Biochemist: An arginine juts from a loop of our target, a KOW domain-containing protein from Streptomyces, beside strands bearing leucines and threonines. A minibinder of 86 residues meets this surface with two helices.

The target sequence is: MVGLITAGAVDAHLPLLTRTIQQRHRQVREKDAQRAMAAVPLGARVRINRTAVPQYLRGTTGTVTGFTGRKVEILLDRSHGRCGSCLVRVGPLSVDVLDPG

The starting binder is: MSKRSVKQQFKHVGRIMKRKKKQMKQSGANYSNIIRVLRRLLRHQREFYKDLKSDKNSKPKDIRKAKKQIKEIRRLIKEAKRKRNN

Backbone model:
């Protein structure tokens, strides 16, 4: 009896424990994003880091022109004849501040 | 430069200009931050203007539009500086 109950109880708890851990991770990520957003002033010079999607934005630099929702709006530096879409929005965790102003 | 790229450049610059104009009318506007954005926008649009002038396929209307936007960005910077000093 004890062995069957114990084995079943462990199996039944795994989805709940997994869900609880995932909730904690989401809370930490949201708090980190809020701190990151507060650290990015309007007009700052920034670099888009390796966490950004899509990959072509990674390593590019630009200027923070605004904020929309939970995203940072960045005007990317223009290179000769290559900037097809210069205004991008990325999460604040994907932005590294080079010069706050 | 592609026609789509030129259209997007004007759209993006115009959107930023419109938003900064609106922010300058709001109570508690941070004019130093707005000026910083507008100076970078000015640099960005001047580089675009140079690219248009050097491109043999550029339309005269696009060159005139870029110059007009540059003038308006400069006007907005002067206006923001005046409001900051008051």
């Amino acid at each position: 009896m004890v062995g069957l109950i114990t084995a079943g109880a462990v199996d039944a708890h795994l989805p709940l424990l997994t869900r609880t851990i995932q909730q904690r991770h989401r809370q930490v990520r949201e708090k980190d994003a809020q701190r990151a957003m507060a650290a990015v002033p309007l007009g700052a010079r920034v670099r888009i880091n390796r966490t950004a999607v899509p990959q072509y934005l990674r390593g590019t630099t630009g200027t923070v022109t605004g904020f929309t929702g939970r995203k940072v709006e960045i005007l990317l530096d223009r290179s000769h004849g290559r900037c097809g879409s210069c205004l991008v929005r990325v999460g604040p965790l994907s932005v590294d501040v080079l010069d706050p102003g | 430069m592609s026609k789509r790229s030129v259209k997007q450049q004007f759209k993006h610059v115009g959107r930023i200009m419109k938003r900064k104009k609106k922010q300058m009318k709001q109570s508690g506007a941070n004019y130093s931050n707005i000026i910083r954005v507008l100076r970078r926008l000015l640099r960005h649009q001047r580089e675009f203007y140079k690219d248009l002038k050097s491109d043999k396929n550029s339309k005269p209307k696009d060159i005139r539009k870029a110059k007009k936007q540059i003038k308006e960005i400069r006007r907005l910077i002067k206006e923001a500086k005046r409001k900051r000093n008051n």

How are mutations in the binder judged?

Structural biologist: Structures and binding effects alike are computed, with nothing measured. Each step is compared with the reference, meaning the best design so far.

Biochemist: I need a binder at least as good as the starting one. Does Q23→I + N33→H + R36→N + R40→K clear that bar?

Structural biologist: No, it is predicted to fall far short. Originally, the binder's Q23, N33 and R36 gather around target L42, with R36 hydrogen bonding to its backbone, while R40 lies against target R45 and T63. The variant has no reliable placement, so contacts cannot identify the damaging mutation.

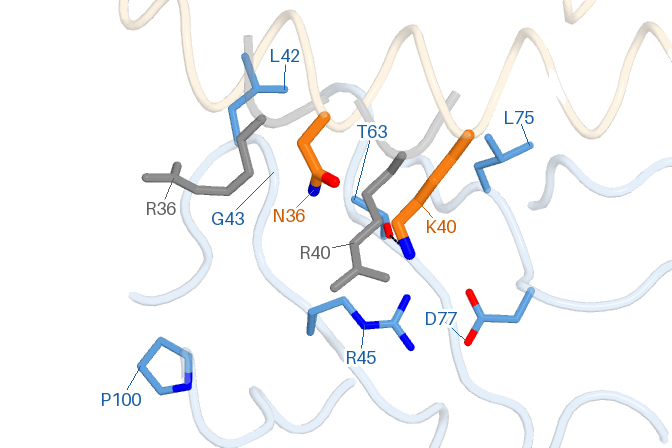
Binder R40→K + R36→N, with old side chains gray, new ones orange, and target residues including L42, R45 and T63 blue. In every panel, a dashed line is a polar contact in that particular model; the text goes by what most predictions agree on, which may be fewer bonds.

Biochemist: Is binding enhanced by H12→D + D51→E?

Structural biologist: Yes, predicted binding improves, and both mutations enter the reference. On the first helix, H12 rests against target S85 and L87; D12 keeps the L87 contact and hydrogen bonds to S85. On the second, the longer E51 preserves the salt bridge to that loop arginine, target R78. Binder Q9 gains hydrogen bonds to target R78 and the G84 backbone, while binder H44 loses its bond to the target's L76 backbone. Better polar pairing with the loop may explain the gain, though neither mutation is tested alone.

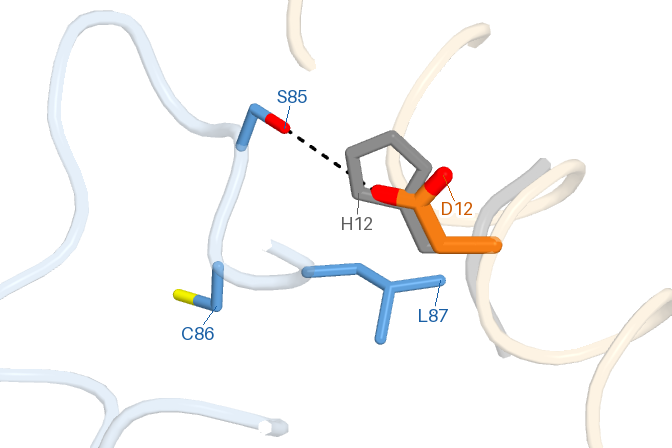
Binder H12→D beside target S85, C86 and L87.

Biochemist: Does V37→F + R40→L outperform this reference?

Structural biologist: No, it underperforms badly in the prediction, with no dependable bound arrangement. Binder V37 fits against target L42 and T65, where a phenyl ring may be too bulky. Leucine also replaces the arginine lying along target R45 and T63, so either mutation could be responsible.

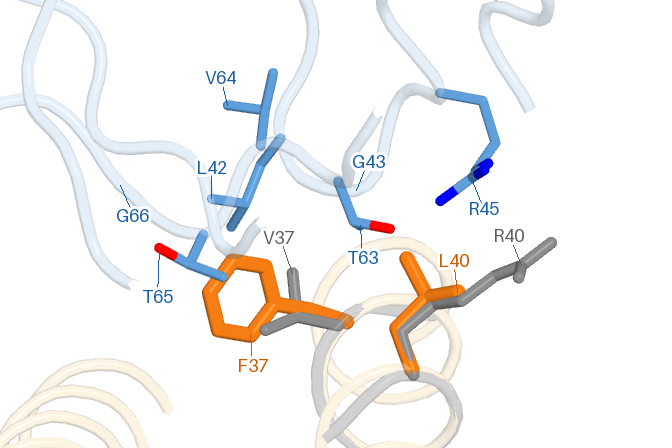
Binder V37→F + R40→L, laid onto the reference pose, near target L42, R45, T63 and T65.

Biochemist: Is Q9→E + E47→L likely to harm binding?

Structural biologist: Yes, it is predicted to be harmful. E9 trades glutamine's hydrogen bonds for a salt bridge with target R78, and L47 gives up the glutamate's contact with that arginine. Unlike an amide, a carboxylate cannot donate a hydrogen bond, which might offset the benefit of pairing charges.

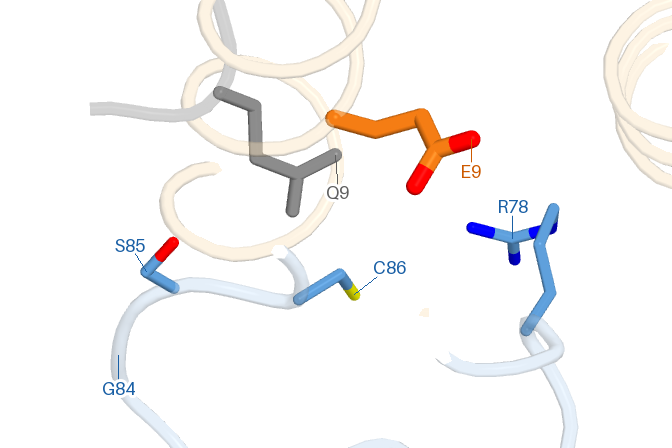
Binder Q9→E with target R78, G84, S85 and C86.

Biochemist: Does Q9→T + V37→T at least match the reference?

Structural biologist: No, its computed binding falls short. T37 stays against target T65 and gains a hydrogen bond to the G43 backbone, but leaves L42. The shorter T9 only grazes target R78, without glutamine's hydrogen bonds. The new bond apparently fails to repay those losses.

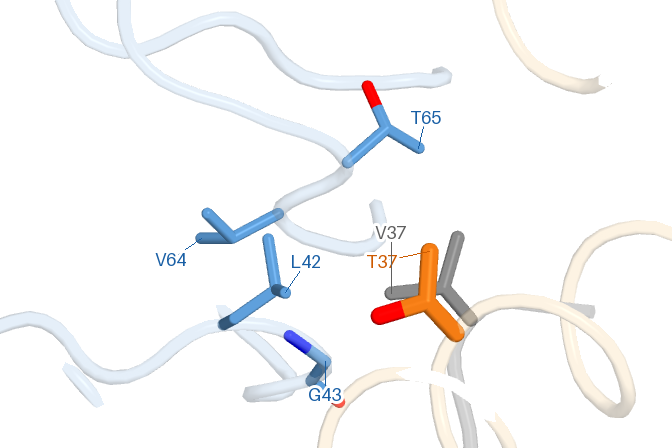
Binder V37→T among target L42, G43, V64 and T65.

Biochemist: Does S5→D + R19→Y + L41→F + E51→M enhance binding?

Structural biologist: No, modelled binding is greatly diminished, and the binder's position becomes uncertain. Its S5 and L41 only brush the target in the reference, but R19 and E51 form salt bridges with target E73 and R78. Uncharged replacements cannot keep those bridges, a plausible cost.

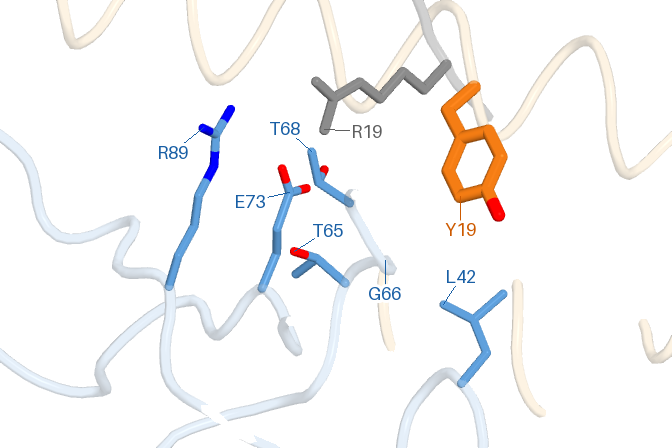
Binder R19→Y near target T65, E73 and R89.

Biochemist: Would M1→F + D12→F + L41→A + F48→Y outperform the reference?

Structural biologist: No, it is expected to do far worse, and no convincing complex emerges. Phenylalanine cannot reproduce D12's hydrogen bond to target S85, and Y48 adds a hydroxyl to a ring that sits against target R78. Binder M1 and L41 make only marginal contacts, though their replacement could matter too.

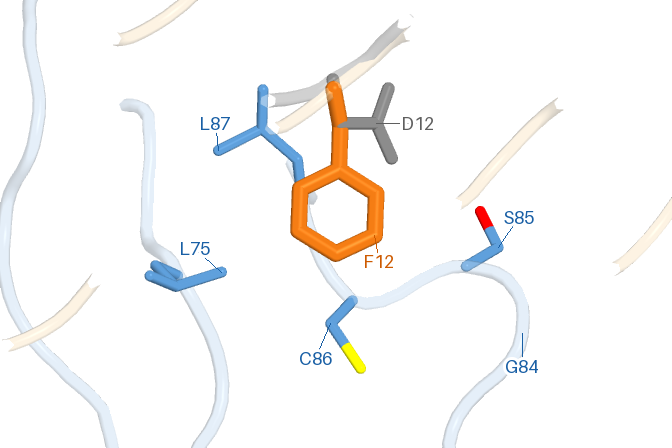
Binder D12→F beside target S85, C86 and L87.

Biochemist: Should I expect harm from S5→T + Q8→L + Q9→S + V37→I?

Structural biologist: Yes, severe harm is predicted. Binder S5, Q8 and Q9 face the target loop carrying R78, G84 and S85. Serine may be too short for Q9's hydrogen bonds, and isoleucine adds bulk near target L42 and T65. Without a trustworthy pose, these remain guesses.

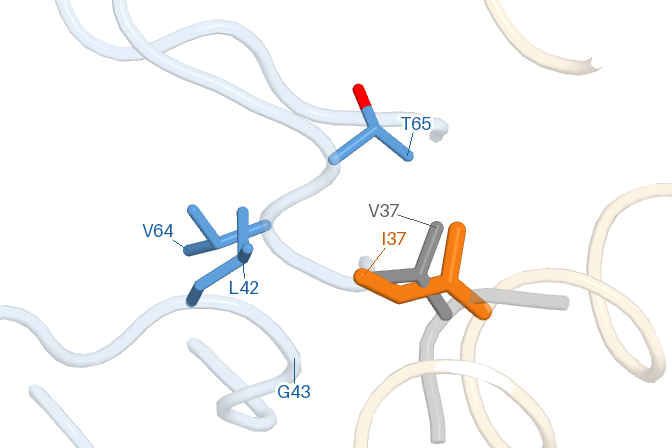
Binder V37→I with target L42, G43 and T65.

Biochemist: With the reference as the bar, does R15→I + I16→T + V37→I + H44→F clear it?

Structural biologist: No, the prediction puts it far below. I15 removes a positive charge near target R89 and touches L87, I37 adds contact with target G43, and F44 keeps histidine's neighbours. Binder D12 even gains hydrogen bonds to the target backbone. However, I16 spans target T65, L75 and L87, whereas T16 reaches only T65. Losing that hydrophobic cover may outweigh the gains, though this step does not isolate it.

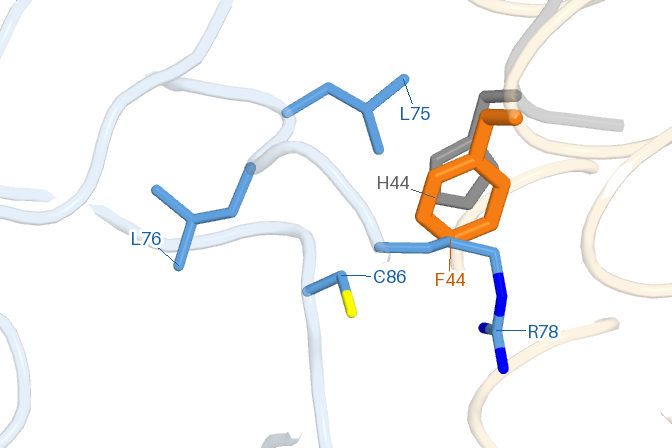
Binder H44→F among target L75, L76, R78 and C86.

Biochemist: Is binding enhanced by Q8→F + N33→I + R36→G + R40→K?

Structural biologist: No, it drops sharply in the calculation, leaving no well-defined docking. Glycine removes the R36 side chain that lies against target G43 and G101, and may loosen the helix. The other mutations alter residues touching target S85, L42, R45 and T63, so the cause is unresolved.

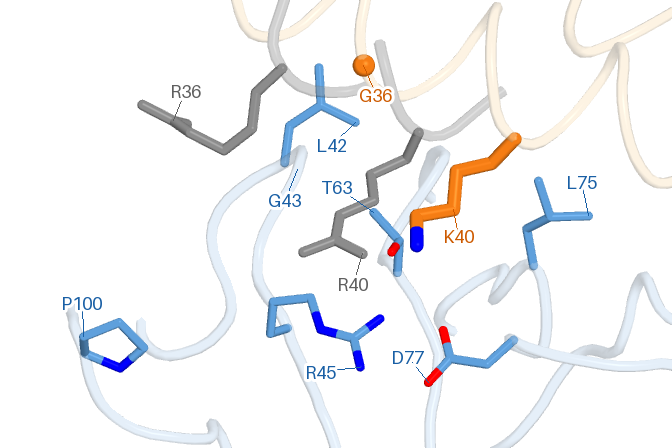
Binder R40→K + R36→G near target L42, G43, R45 and T63.

Biochemist: Does D12→S + R40→L bind better than the reference?

Structural biologist: No, it is predicted to bind far worse and cannot be placed reliably. Serine is polar, but may lack the reach or charge that suits D12 to target S85. Leucine removes a like charge beside target R45, yet any relief is apparently insufficient in this pair.

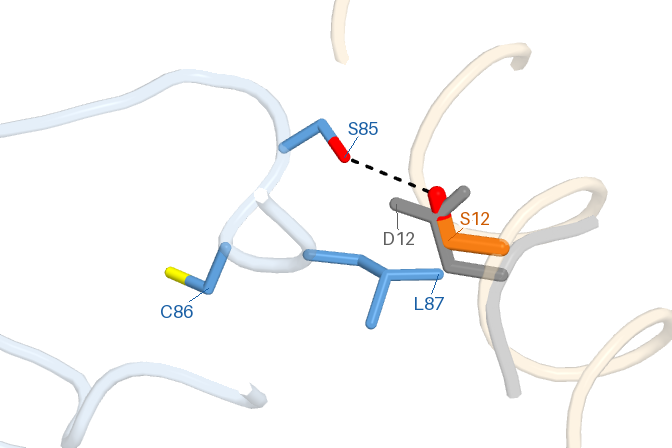
Binder D12→S beside target S85, C86 and L87.

Biochemist: Is I16→R + E51→V likely to be harmful?

Structural biologist: Yes, the expected damage is large. Arginine brings a charge to where I16 covers target L75 and L87, and valine cannot keep E51's salt bridge with target R78. Both look unfavorable, although there is no credible complex to confirm either explanation.

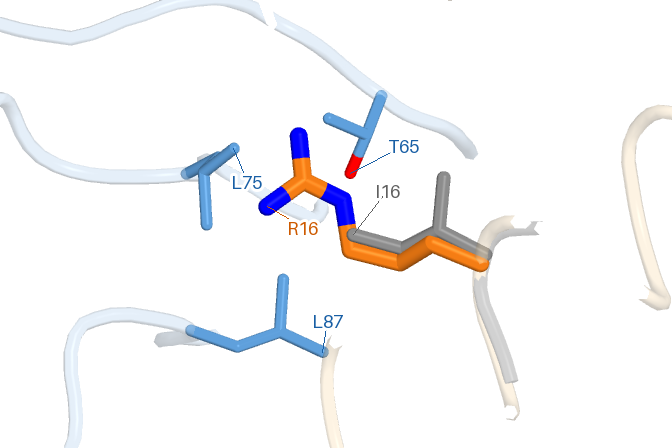
Binder I16→R, laid onto the reference pose, with target T65, L75 and L87.

Biochemist: Is S5→P + R36→Y + L41→V + E47→Q at least as good as the reference?

Structural biologist: No, it is computed to fall well short, with its binding mode unresolved. Proline may disturb the first helix near target G84, and valine shortens a side chain that scarcely reaches target L75. The mutations also replace R36, beside target G43 and G101, and neutralize E47, beside target R78. Any could contribute.

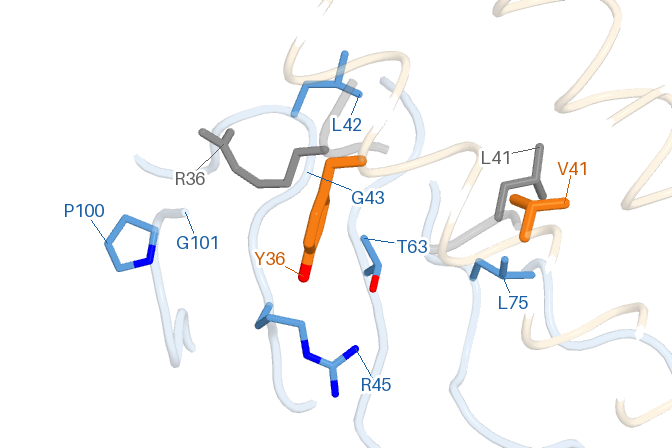
Binder R36→Y + L41→V near target L42, G43, L75 and G101.

Biochemist: Does D12→L + R19→K + L41→N + E47→W strengthen binding?

Structural biologist: No, predicted binding is much weaker, and no clear pose remains. Leucine cannot make D12's hydrogen bond to target S85, and lysine may not reproduce R19's bridge to target E73. Binder N41 also puts a polar group near target L75, and W47 a bulky ring near target R78.

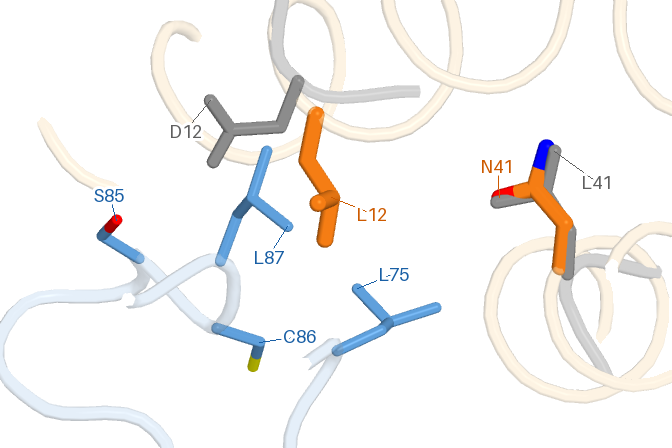
Binder D12→L + L41→N, laid onto the reference pose, with target L75, S85 and L87.

Biochemist: Does Q9→R + R15→D outperform the reference?

Structural biologist: No, it underperforms in the model. R9 touches target C86 instead of hydrogen bonding to R78 and G84, and binder F48 loses its R78 contact too. A positive charge may be unwelcome so near that arginine. D15 could in principle attract target R89, but finds no lasting partner.

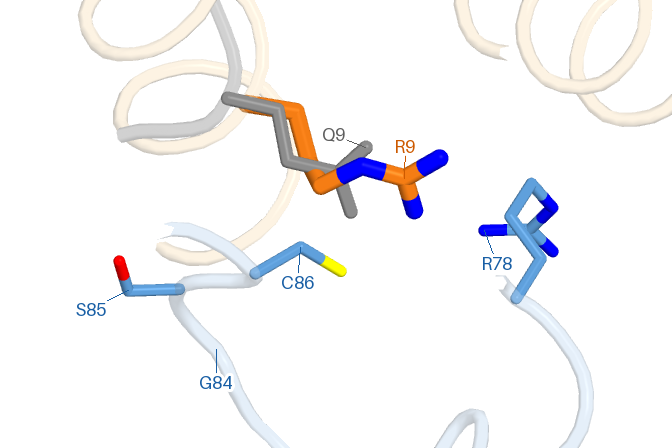
Binder Q9→R with target R78, G84 and C86.

Biochemist: Would D12→H + R15→I + K20→I + E51→D hurt binding?

Structural biologist: Yes, a large loss is predicted. H12 still hydrogen bonds to target S85, but I15, I20 and D51 make no stable contact. That removes K20's hydrogen bond to the target's T65 backbone, its contact with L42, and E51's bridge to target R78, which together could explain the decline.

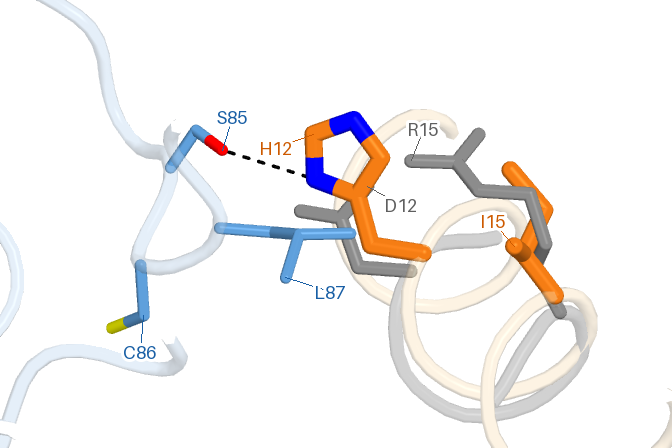
Binder D12→H + R15→I beside target S85, C86 and L87.

Biochemist: Does Q9→T + H44→N meet the standard of the reference?

Structural biologist: No, its predicted binding falls short. N44 keeps contact with target L75 and R78, loses C86, and hydrogen bonds to the L76 backbone. T9 touches target S85 but lacks glutamine's hydrogen bonds. Both steps containing Q9→T lose ground, which casts suspicion on it without isolating it.

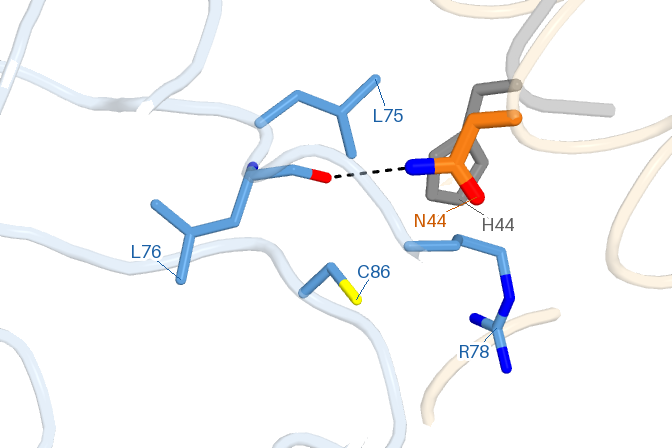
Binder H44→N among target L75, L76, R78 and C86.

Biochemist: Is binding enhanced by Q9→L + D12→Y + E47→N + E51→Y?

Structural biologist: No, it is computed to be greatly diminished, with no settled placement. The binder loses the side chains that hydrogen bond to target G84 and S85, along with both acids beside target R78. Stripping so much polar complementarity from that loop is probably too costly.

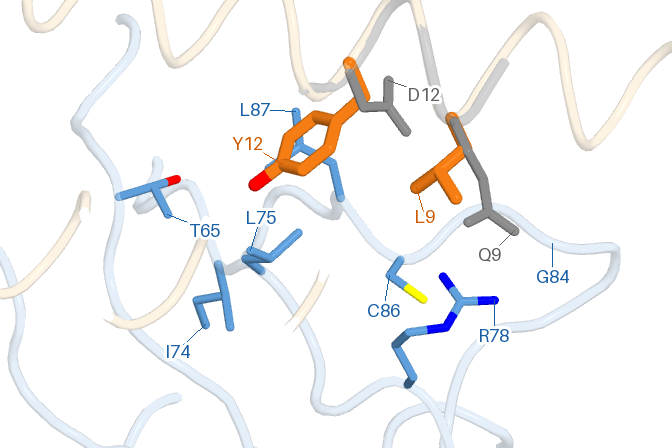
Binder D12→Y + Q9→L, laid onto the reference pose, near target R78, G84, C86 and L87.

Biochemist: Does Q23→Y + N33→A + R40→A + H44→N outperform the reference?

Structural biologist: Yes, it is predicted to, and all four mutations are carried forward. A40 keeps contact with target T63 while removing a positive charge beside R45. N44 stays against target L75 and bonds to the L76 backbone, giving up R78 and C86. A33 still meets target L42, which Y23, like the glutamine before it, only skims.

Elsewhere, binder S5 and L41 settle against target G84 and L75, respectively. On the other hand, Q9 loses its bond to target G84, I16 leaves target L75, and binder R43 approaches the like charge of target R45. Smaller side chains may let the second helix seat better, but no single mutation can take the credit.

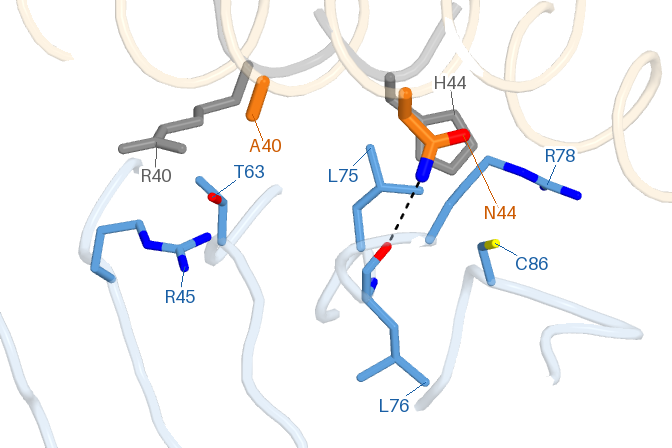
Binder H44→N + R40→A with target R45, T63, L75 and L76.

Biochemist: Which design comes out best overall?

Structural biologist: The one carrying H12→D + Q23→Y + N33→A + R40→A + H44→N + D51→E. It is predicted to bind far better than the start, with a confidently modelled interface.

Its sequence is: MSKRSVKQQFKDVGRIMKRKKKYMKQSGANYSAIIRVLRALLRNQREFYKELKSDKNSKPKDIRKAKKQIKEIRRLIKEAKRKRNN

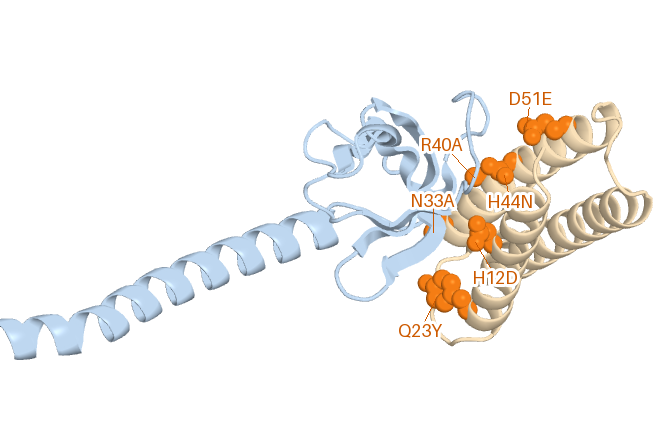
The whole final complex, with the target pale blue, the binder pale orange, and side chains that differ from the start as orange spheres.

Biochemist: So what does this target want from a binder?

Structural biologist: The predictions favor polar partners for its loop: glutamine at binder position 9 and glutamate at 51 for target R78, with binder E47 and F48 alongside, and aspartate at 12 for target S85. They favor moderately sized hydrophobic side chains at binder I16, V37 and L41, which together cover target L87, T65, L42 and L75. Long basic side chains supply further links, from binder R19 to target E73 and from binder K20 and R36 to the target backbone. Alanines at binder positions 33 and 40 with asparagine at 44 do well as a group, accompanied by Y23.

Because the mutations come in combinations, the warnings are inferences. The predictions argue against replacing binder Q9 or D12, putting polarity or charge at 16, enlarging V37, or giving up the salt bridges to target E73 and R78.